# Mutating an antibody Fv against a Pullulanibacillus SCP2 domain

The binder, an antibody Fv, covers a largely helical surface on an SCP2 domain-containing protein from Pullulanibacillus. Leucines and phenylalanines lie among charged residues there, beside the target's C-terminal tail. All structures and changes in binding described here come from computation, not experiment.

Target: MLIEASKEFVDVLAKKTVFEPLYKKRNIVVALKCENEETWIAFHEGQCSILTEKPDTVDVQVAGKATSLRALMDGSERLMLLEAEGRLELNGHLQDLLALESLFLLTGKHSTLFKH

Starting design: VH: DVQLQESGPSLVKPSQTLSLTCSVTGDSIEYMAWSWIRKFPGNRLEYMGYVFTDEITDYNPSLKSRISITRDTSKNQYYLDLNSVTTEDTATYYCANWFLDYWGQGTLVTVSA VL: DIVLTQSPATLSVTPGNSVSLSCRASQSVGGYLHWYQQKSHESPRLLIKYAKKLASGIPSRFRGRGRGTRFRLSINSVETEDFGMYFCQQGNNDPYTFGGGTKLEIK

Predicted starting complex, target first:
């Protein structure tokens, strides 16, 4: 579930160059984790890719139930709303978290990019 | 720390275009969405819209035929154009970030003959 | 458009007492309801985001609750600096809308 959603996310970013300003200068590793699944998305020198092995360091971690991660990744709910309701647990610098939030809102198939 | 400052005319005649500038310091406007809000006499607030990129904007449907929000990343500024104004467009205009936690100080625009 | 109805329109209180302000949405806004304070000649100041998350630098005497259509902002032991206008704002539906405001004034 997470790996397939992560692949869709990376594919959308690769196809829509208008989103590059949100991640072009970021060099971070994001971990997405639910009960029995973890995926890692790396942003490096303007590229976004999925890591096949657990990285040594993670800059941002987002953890919660699969349903909460699906709501985040398909753009149905904002990252910070989900955290405020206790549905996701977040670790990382706020600016990185807000950028990630914007990226999911921009790429999610159920998002209008309006909720805040 | 992000700071926003509105600038533009304080008086506009009916049927003209109201044009305002928001100057942003402390962060680049290239990487986020930026908003315009107005407050009418009588304390009614109206969200007008935002710009993220030249291709991604969102406007209040009540203003959609008259409003344009644009940006110039080289100047770190974004702009409001509101066409065909009437006296009912008299308001204090605010620029703000997308999350609405950083606001400019506001500028009063009066539409009067 | 989602209509946010704030009540009461005016609330008079003696400093030291506690108050509660109401915001009702015409349809569900989930948790996308925010509270702002605005004093005379100032810009709005974010108090509460996502119904219950206290914004940075806001005193803990402010508390938000609610989800869906009914929301409340509570101020425990009102201080003189708290007088002014309070607005709720929904961010769930296009366009964002604001409530009509509650004026908090000294009794």
């Amino acid at each position: 579930m997470l790996i397939e959603a992560s692949k869709e996310f990376v594919d959308v970013l690769a196809k829509k160059t208008v989103f590059e300003p949100l991640y072009k200068k970021r060099n971070i590793v994001v971990a997405l984790k639910c009960e029995n699944e973890e995926t890692w998305i790396a942003f490096h020198e303007g590229q976004c890719s999925i890591l096949t092995e657990k990285p040594d360091t993670v800059d941002v971690q987002v953890a919660g139930k699969a349903t909460s991660l699906r709501a985040l990744m398909d753009g149905s709910e904002r990252l910070m709303l989900l955290e405020a309701e206790g549905r996701l647990e977040l670790n990382g610098h706020l600016q990185d978290l807000l950028a990630l939030e914007s990226l999911f809102l921009l790429t999610g198939k159920h998002s209008t990019l309006f909720k805040h | 720390d992000v700071q926003l400052q509105e600038s533009g005319p304080s008086l506009v005649k009916p049927s003209q275009t109201l044009s305002l500038t928001c100057s942003v310091t402390g962060d680049s406007i290239e990487y986020m969405a930026w908003s315009w809000i107005r407050k009418f006499p009588g304390n009614r607030l109206e969200y007008m819209g935002y710009v993220f990129t030249d291709e991604i904007t969102d406007y209040n449907p009540s203003l959609k035929s008259r409003i344009s929000i644009t940006r110039d990343t080289s100047k770190n500024q974004y702009y409001l154009d509101l066409n065909s104004v009437t006296t009912e467009d008299t308001a204090t205009y605010y620029c703000a970030n997308w999350f609405l936690d950083y606001w400019g100080q506001g500028t009063l625009v009066t539409v009067s003959a | 458009d989602i209509v946010l109805t704030q009540s009461p329109a005016t609330l008079s209180v003696t400093p030291g007492n506690s108050v509660s302000l109401s915001c009702r949405a015409s349809q569900s806004v989930g948790g996308y309801l925010h509270w702002y304070q605005q004093k005379s000649h100032e810009s709005p100041r974010l108090l509460i985001k996502y119904a219950k998350k206290l914004a940075s630098g806001i005193p803990s005497r402010f508390r938000g609750r609610g989800r869906g259509t009914r929301f409340r902002l509570s101020i425990n032991s009102v201080e003189t600096e708290d007088f002014g206008m309070y607005f709720c704002q929904q961010g769930n539906n296009d366009p964002y809308t604001f409530g009509g405001g509650t004026k908090l004034e000294i009794k």

Numbering is sequential along each chain. Binder residues are labelled heavy or light, and each variant is built on and compared with the current lead, initially the starting design.

## Light p.Gly31Ala

Light p.Gly31Ala gives a large predicted loss. In CDR-L1, glycine only grazes target Leu81 and Glu85, whereas alanine packs against Leu81. That added contact does not explain the loss, and the mutation is set aside.

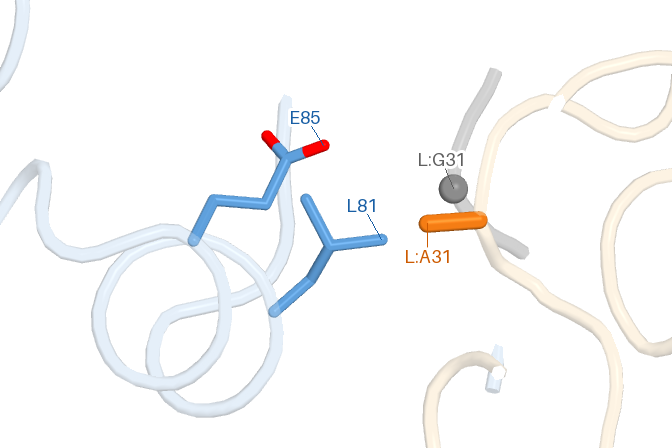
Light p.Gly31Ala beside target Leu81 and Glu85, with old side chains gray, new ones orange and target residues blue. In every panel, a dashed line is a polar contact in that particular model; the text counts only contacts that most of the models share.

## Light p.Lys53Val

Light p.Lys53Val leaves predicted binding essentially unchanged. Valine keeps the CDR-L2 contact with target Ala84 but gives up the salt bridge to Glu83, while light Lys52 gains a hydrogen bond to the Ala84 backbone. The bridge seems dispensable, but the current lead stays.

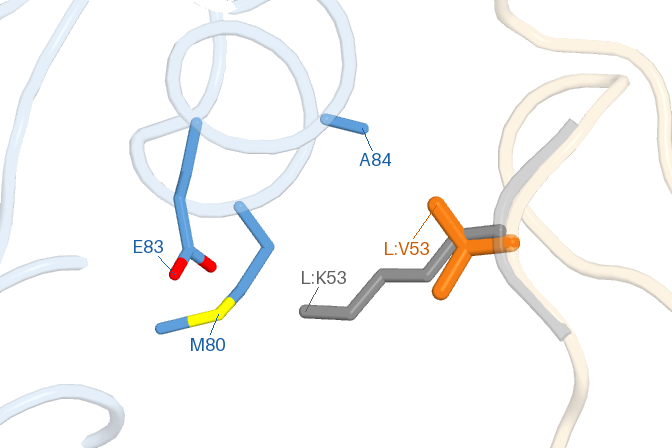
Light p.Lys53Val with target Met80, Glu83 and Ala84.

## Heavy p.Asp27Leu; light p.Gly31Ala, p.Lys52Arg, p.Asn93Leu

The predicted effect of these four mutations is positive, and the variant becomes the current lead. Heavy Leu27 rests against target Gln95, where aspartate had no stable partner. Light Arg52 turns simple packing against target Glu85 into a salt bridge. Light Ala31 only brushes target Leu81 and Glu85, and light position 93 shifts its faint contact from target Phe114 to Thr112 and Leu113.

The binder also repositions: heavy Ser28 gains a backbone hydrogen bond to target Gln95, and heavy Tyr31 leaves target Pro21 for Leu22 and Arg26. No single mutation can be credited, and light Ala31 is carried forward despite its predicted cost alone.

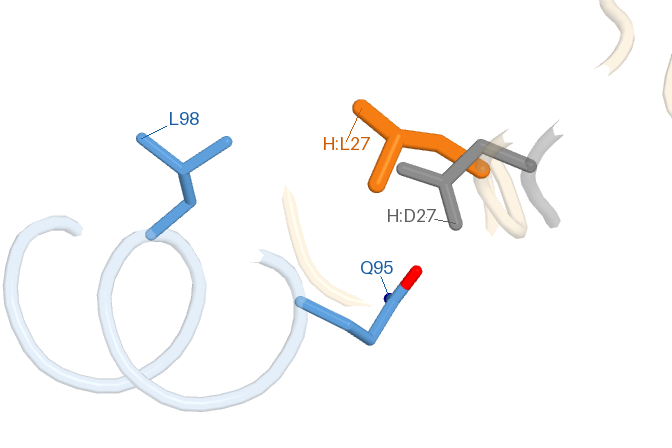
Heavy p.Asp27Leu near target Gln95 and Leu98, with the old binder laid onto the new pose.

## Light p.Tyr32His

With light p.Tyr32His, the Fv is much less likely to bind, by the model, and cannot be placed reliably. Tyrosine hydrogen-bonds to target Glu77 and the Arg78 backbone while lying against both residues and Leu81. The shorter histidine probably cannot do all this at once.

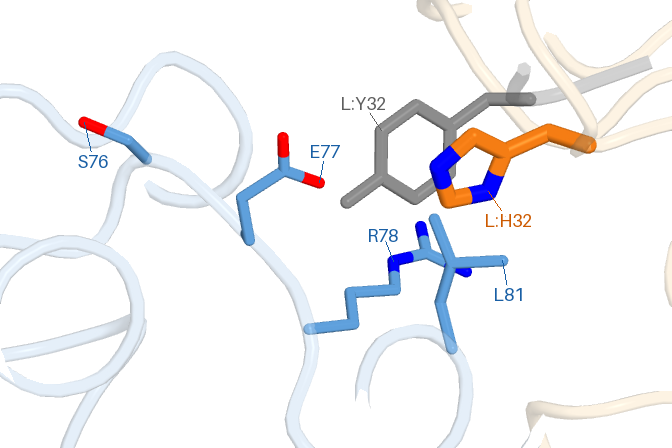
Light p.Tyr32His with target Ser76, Glu77, Arg78 and Leu81.

## Heavy p.Asp27 site and partners: heavy p.Leu27Asn, p.Ile56Met, p.Trp98Leu; light p.Asp94Ile

Together these mutations bring a predicted loss. Heavy Asn27 adds a hydrogen bond to target Gln95, and light Ile94 firms up a faint contact with target Leu113. However, heavy Met56 trades target Val18 and Phe114 for Leu106, keeping Phe19, and heavy Leu98 meets target Phe114 instead of Leu105 and Leu113. Heavy Phe99 also loses target Leu105. Uncovering that hydrophobic residue may outweigh the new contacts.

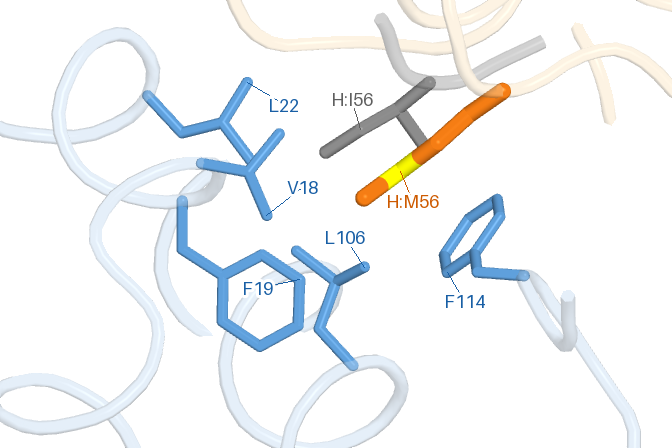
Heavy p.Ile56Met with target Val18, Phe19, Leu22, Leu106 and Phe114.

## Heavy p.Glu30Gln, p.Tyr31Asp; light p.Asn92Leu, p.Tyr96Val

The predicted effect of this set is strongly negative, with no dependable docked structure. In the current lead, heavy Glu30 pairs with target Lys25, and heavy Tyr31 lies against target Leu22 and Arg26. Light Asn92 makes a backbone hydrogen bond to target Thr112, and light Tyr96 contacts target Leu113. Removing a charge pair and two aromatic rings plausibly costs too much.

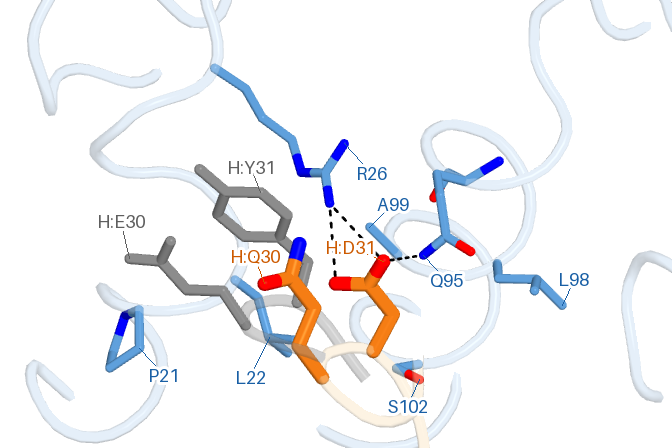
Heavy p.Tyr31Asp and p.Glu30Gln near target Pro21, Leu22, Arg26 and Gln95.

## Light p.Gly30Lys

Light p.Gly30Lys yields a predicted gain and joins the current lead. Glycine has no lasting target contact, but lysine forms a salt bridge with target Glu77 and a hydrogen bond to the Ser76 backbone. Its long, positive side chain appears well matched to this acidic loop.

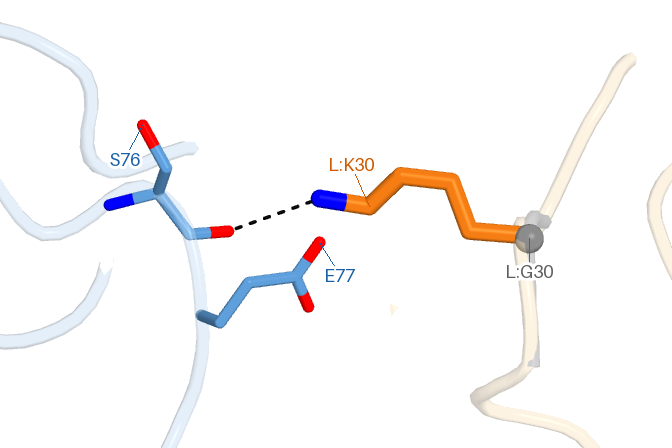
Light p.Gly30Lys with target Ser76 and Glu77.

## Heavy p.Phe99Lys

Heavy p.Phe99Lys produces a large predicted loss and leaves the binder's position uncertain. The CDR-H3 phenylalanine sits against target Arg78, Glu101, Leu105 and Leu113. Lysine could in principle pair with Glu101, but it probably suffers from putting charge beside leucines and an arginine.

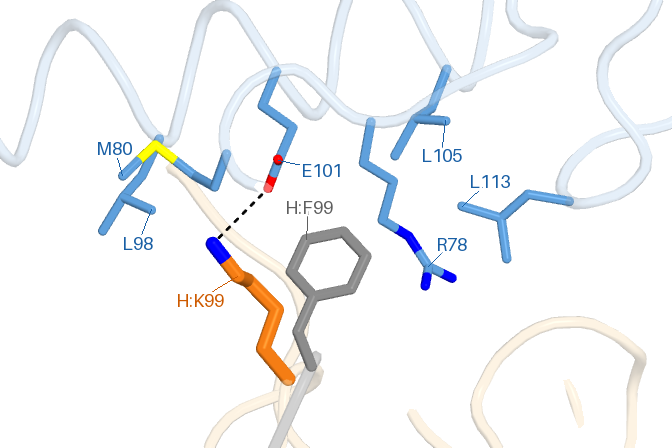
Heavy p.Phe99Lys among target Arg78, Glu101, Leu105 and Leu113.

## Heavy p.Tyr31Phe, p.Met32Phe, p.Phe99Arg; light p.Gly91Met

This combination is far less likely to bind, by the model, and no trustworthy complex emerges. It alters heavy Tyr31 at target Leu22 and Arg26, heavy Met32 at target Leu98, and light Gly91 near target Leu113. It also puts positive charge at heavy position 99 again, a likely contributor given the lysine result.

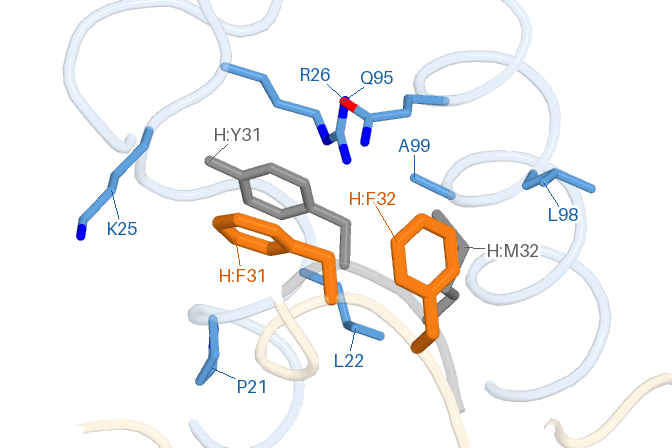
Heavy p.Tyr31Phe and p.Met32Phe near target Leu22, Arg26 and Leu98.

## Heavy p.Tyr50Ser

For heavy p.Tyr50Ser, the predicted effect is sharply negative. Tyrosine only skims target Leu113 and Phe114, and serine makes no consistent contact. Yet the binder shifts: heavy Tyr31 and Phe52 both lose target Leu22, and Phe52 also loses Ser102. The ring may therefore support neighbouring binder residues.

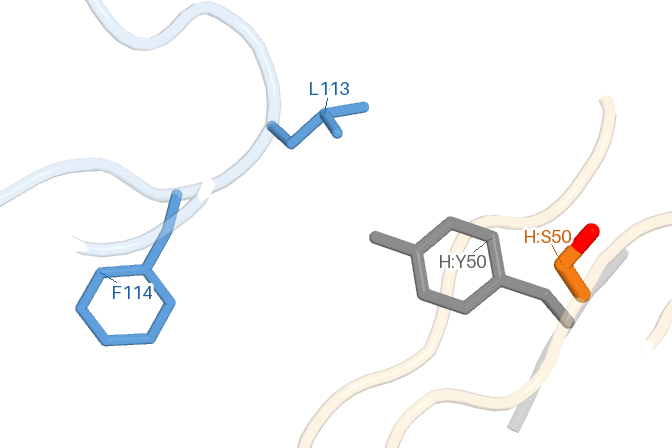
Heavy p.Tyr50Ser with target Leu113 and Phe114.

## Heavy p.Tyr31Trp, p.Tyr50Ser, p.Asp101Ser; light p.Ala31Pro

A large predicted loss follows these mutations, with the docking unresolved. Heavy Ser50, costly alone, could be enough to explain it. That obscures the effects of enlarging heavy Tyr31 beside target Leu22 and Arg26, or of replacing heavy Asp101 and light Ala31, which make only glancing contacts.

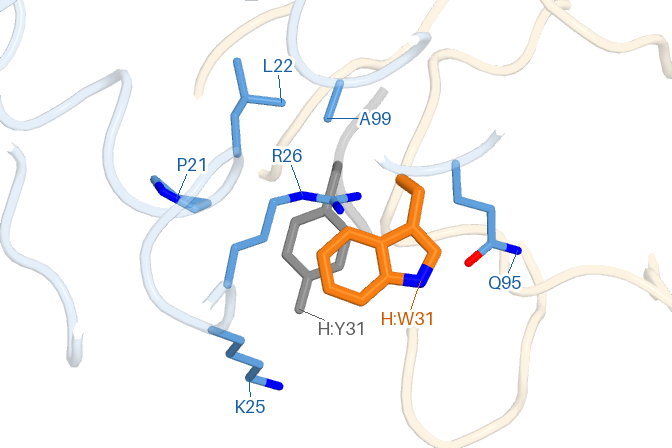
Heavy p.Tyr31Trp near target Pro21, Leu22, Lys25 and Arg26.

## Light p.Leu93Asn

The reversion light p.Leu93Asn has a neutral predicted effect. Leucine packs against target Thr112, while asparagine just reaches Thr112 and Leu113. Leucine stays in the current lead but seems to contribute little.

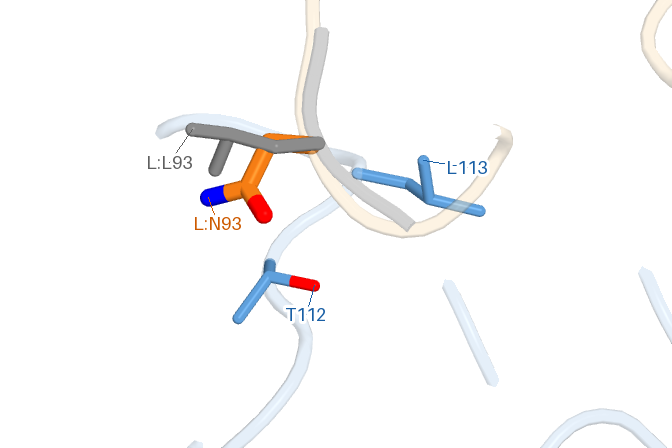
Light p.Leu93Asn with target Thr112 and Leu113.

## Heavy p.Glu55Val

Predicted binding holds steady with heavy p.Glu55Val. Both side chains touch target Val18, so this CDR-H2 contact apparently accepts acidic or nonpolar chemistry. Glutamate is retained.

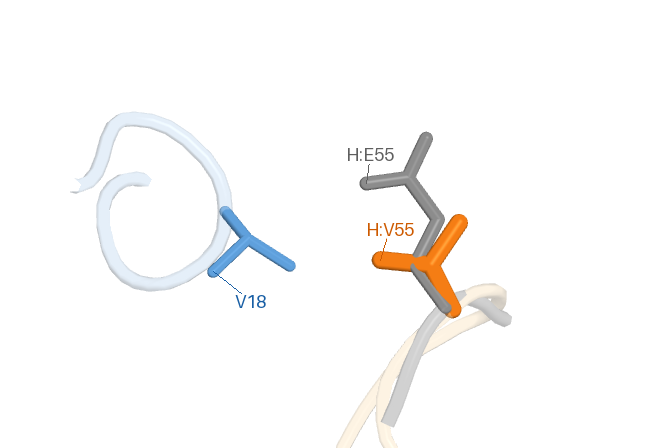
Heavy p.Glu55Val with target Val18.

## Heavy p.Thr57Leu

Heavy p.Thr57Leu makes the Fv more likely to bind, by the model, and enters the current lead. Neither residue holds a contact with the target, and elsewhere light Tyr50 stops packing against target Arg78. The contacts leave this gain unexplained.

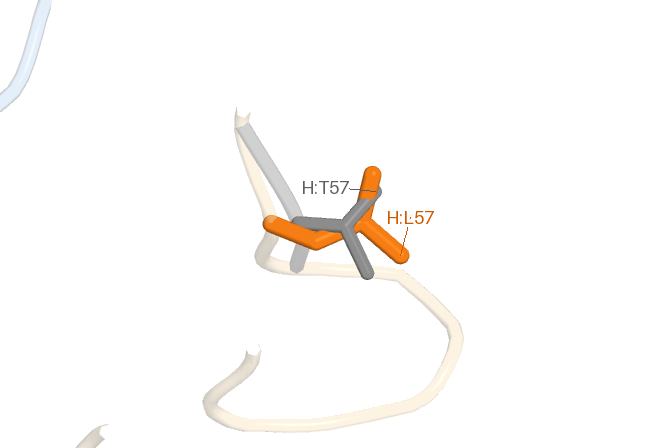
Heavy p.Thr57Leu, with no target residue close enough to draw.

## Heavy p.Glu30Asp, p.Tyr31Gln, p.Phe52Trp, p.Ile56Glu

Here the predicted effect is strongly negative, and the binder finds no convincing placement. Aspartate shortens the side chain paired with target Lys25, and glutamine removes the ring beside target Leu22. Tryptophan may crowd the space heavy Phe52 fills among target Leu22, Ser102 and Leu106. Glutamate brings charge to where heavy Ile56 meets nonpolar target Val18, Phe19 and Phe114. Any of these could contribute.

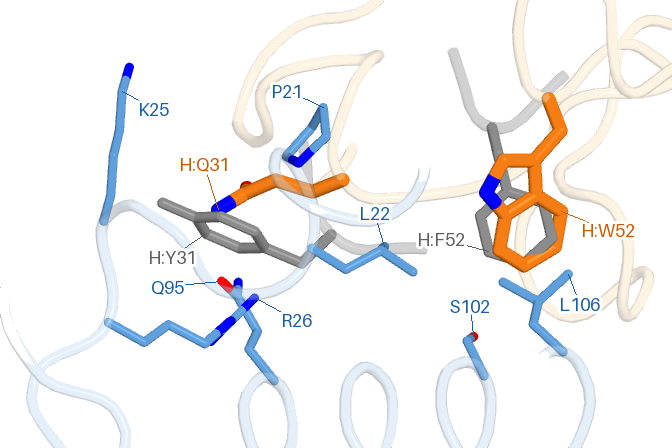
Heavy p.Phe52Trp and p.Tyr31Gln near target Leu22, Arg26, Ser102 and Leu106.

## Heavy p.Glu30Thr, p.Met32Arg; light p.Gly91Gln, p.Leu93Asn

These mutations give a large predicted loss, without a reliable bound structure. Heavy Thr30 cannot form the salt bridge to target Lys25, and heavy Arg32 puts charge where methionine meets target Leu98. Light Gln91 adds bulk near target Leu113. Only light Asn93, neutral alone, looks an unlikely cause.

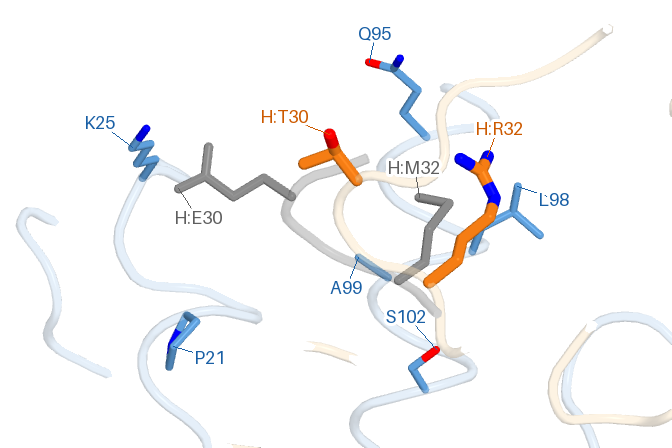
Heavy p.Met32Arg and p.Glu30Thr near target Lys25, Gln95 and Leu98.

## Light p.Gly91Phe

Light p.Gly91Phe makes no appreciable difference to predicted binding and is not adopted. Glycine sits at the fringe of target Leu113, while phenylalanine packs against target Arg78 and adds a backbone hydrogen bond to it. Light Tyr96 replaces light Tyr50 in hydrogen-bonding to Arg78, but light Asn92 and Leu93 lose target Thr112. These changes may cancel, and bulk alone seems tolerable here.

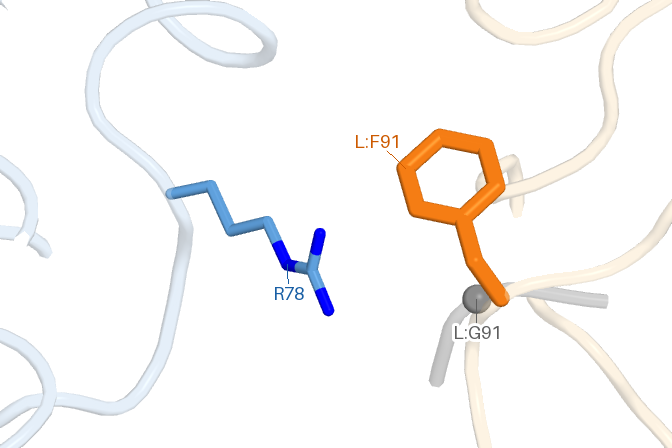
Light p.Gly91Phe with target Arg78.

## The final design

The best design carries heavy p.Asp27Leu and p.Thr57Leu with light p.Gly30Lys, p.Gly31Ala, p.Lys52Arg and p.Asn93Leu. Its interface is modelled with confidence, and its predicted gain over the start is large.

Final design: VH: DVQLQESGPSLVKPSQTLSLTCSVTGLSIEYMAWSWIRKFPGNRLEYMGYVFTDEILDYNPSLKSRISITRDTSKNQYYLDLNSVTTEDTATYYCANWFLDYWGQGTLVTVSA VL: DIVLTQSPATLSVTPGNSVSLSCRASQSVKAYLHWYQQKSHESPRLLIKYARKLASGIPSRFRGRGRGTRFRLSINSVETEDFGMYFCQQGNLDPYTFGGGTKLEIK

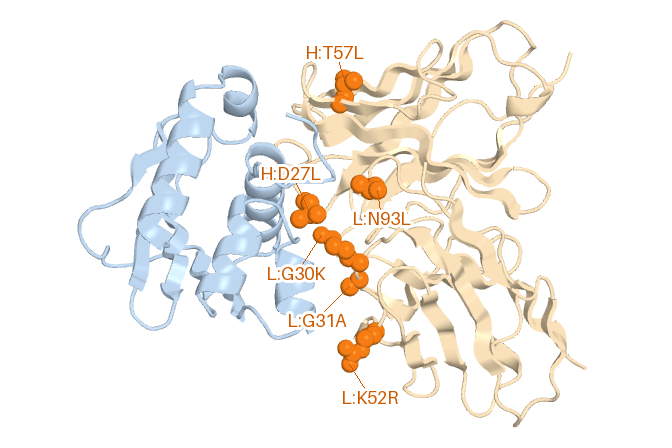
The final complex, with the target pale blue, the binder pale orange and side chains that differ from the start as orange spheres.

## What this target wants from a binder

The predictions favor hydrophobic coverage of the target's helices, edged by complementary charges. Single mutations argue most clearly for heavy Phe99 against target Arg78 and Leu105, light Tyr32 against target Glu77, Arg78 and Leu81, and heavy Tyr50 as likely support. Light Lys30 beside target Glu77 is favored, as is heavy Leu57, for unclear reasons.

Evidence from combined mutations is weaker. It favors keeping heavy Tyr31, Met32, Phe52, Ile56 and Trp98 over the target's nonpolar residues, heavy Glu30 opposite target Lys25, and heavy Leu27 near target Gln95. Heavy position 55 and light positions 53, 91 and 93 each tolerate the single replacement tried.

The predictions disfavor positive charge at heavy position 99, shrinking light Tyr32 or heavy Tyr50, and probably charging the other hydrophobic contacts. An added contact does not guarantee a predicted gain, and a residue with little direct contact may still be worth keeping.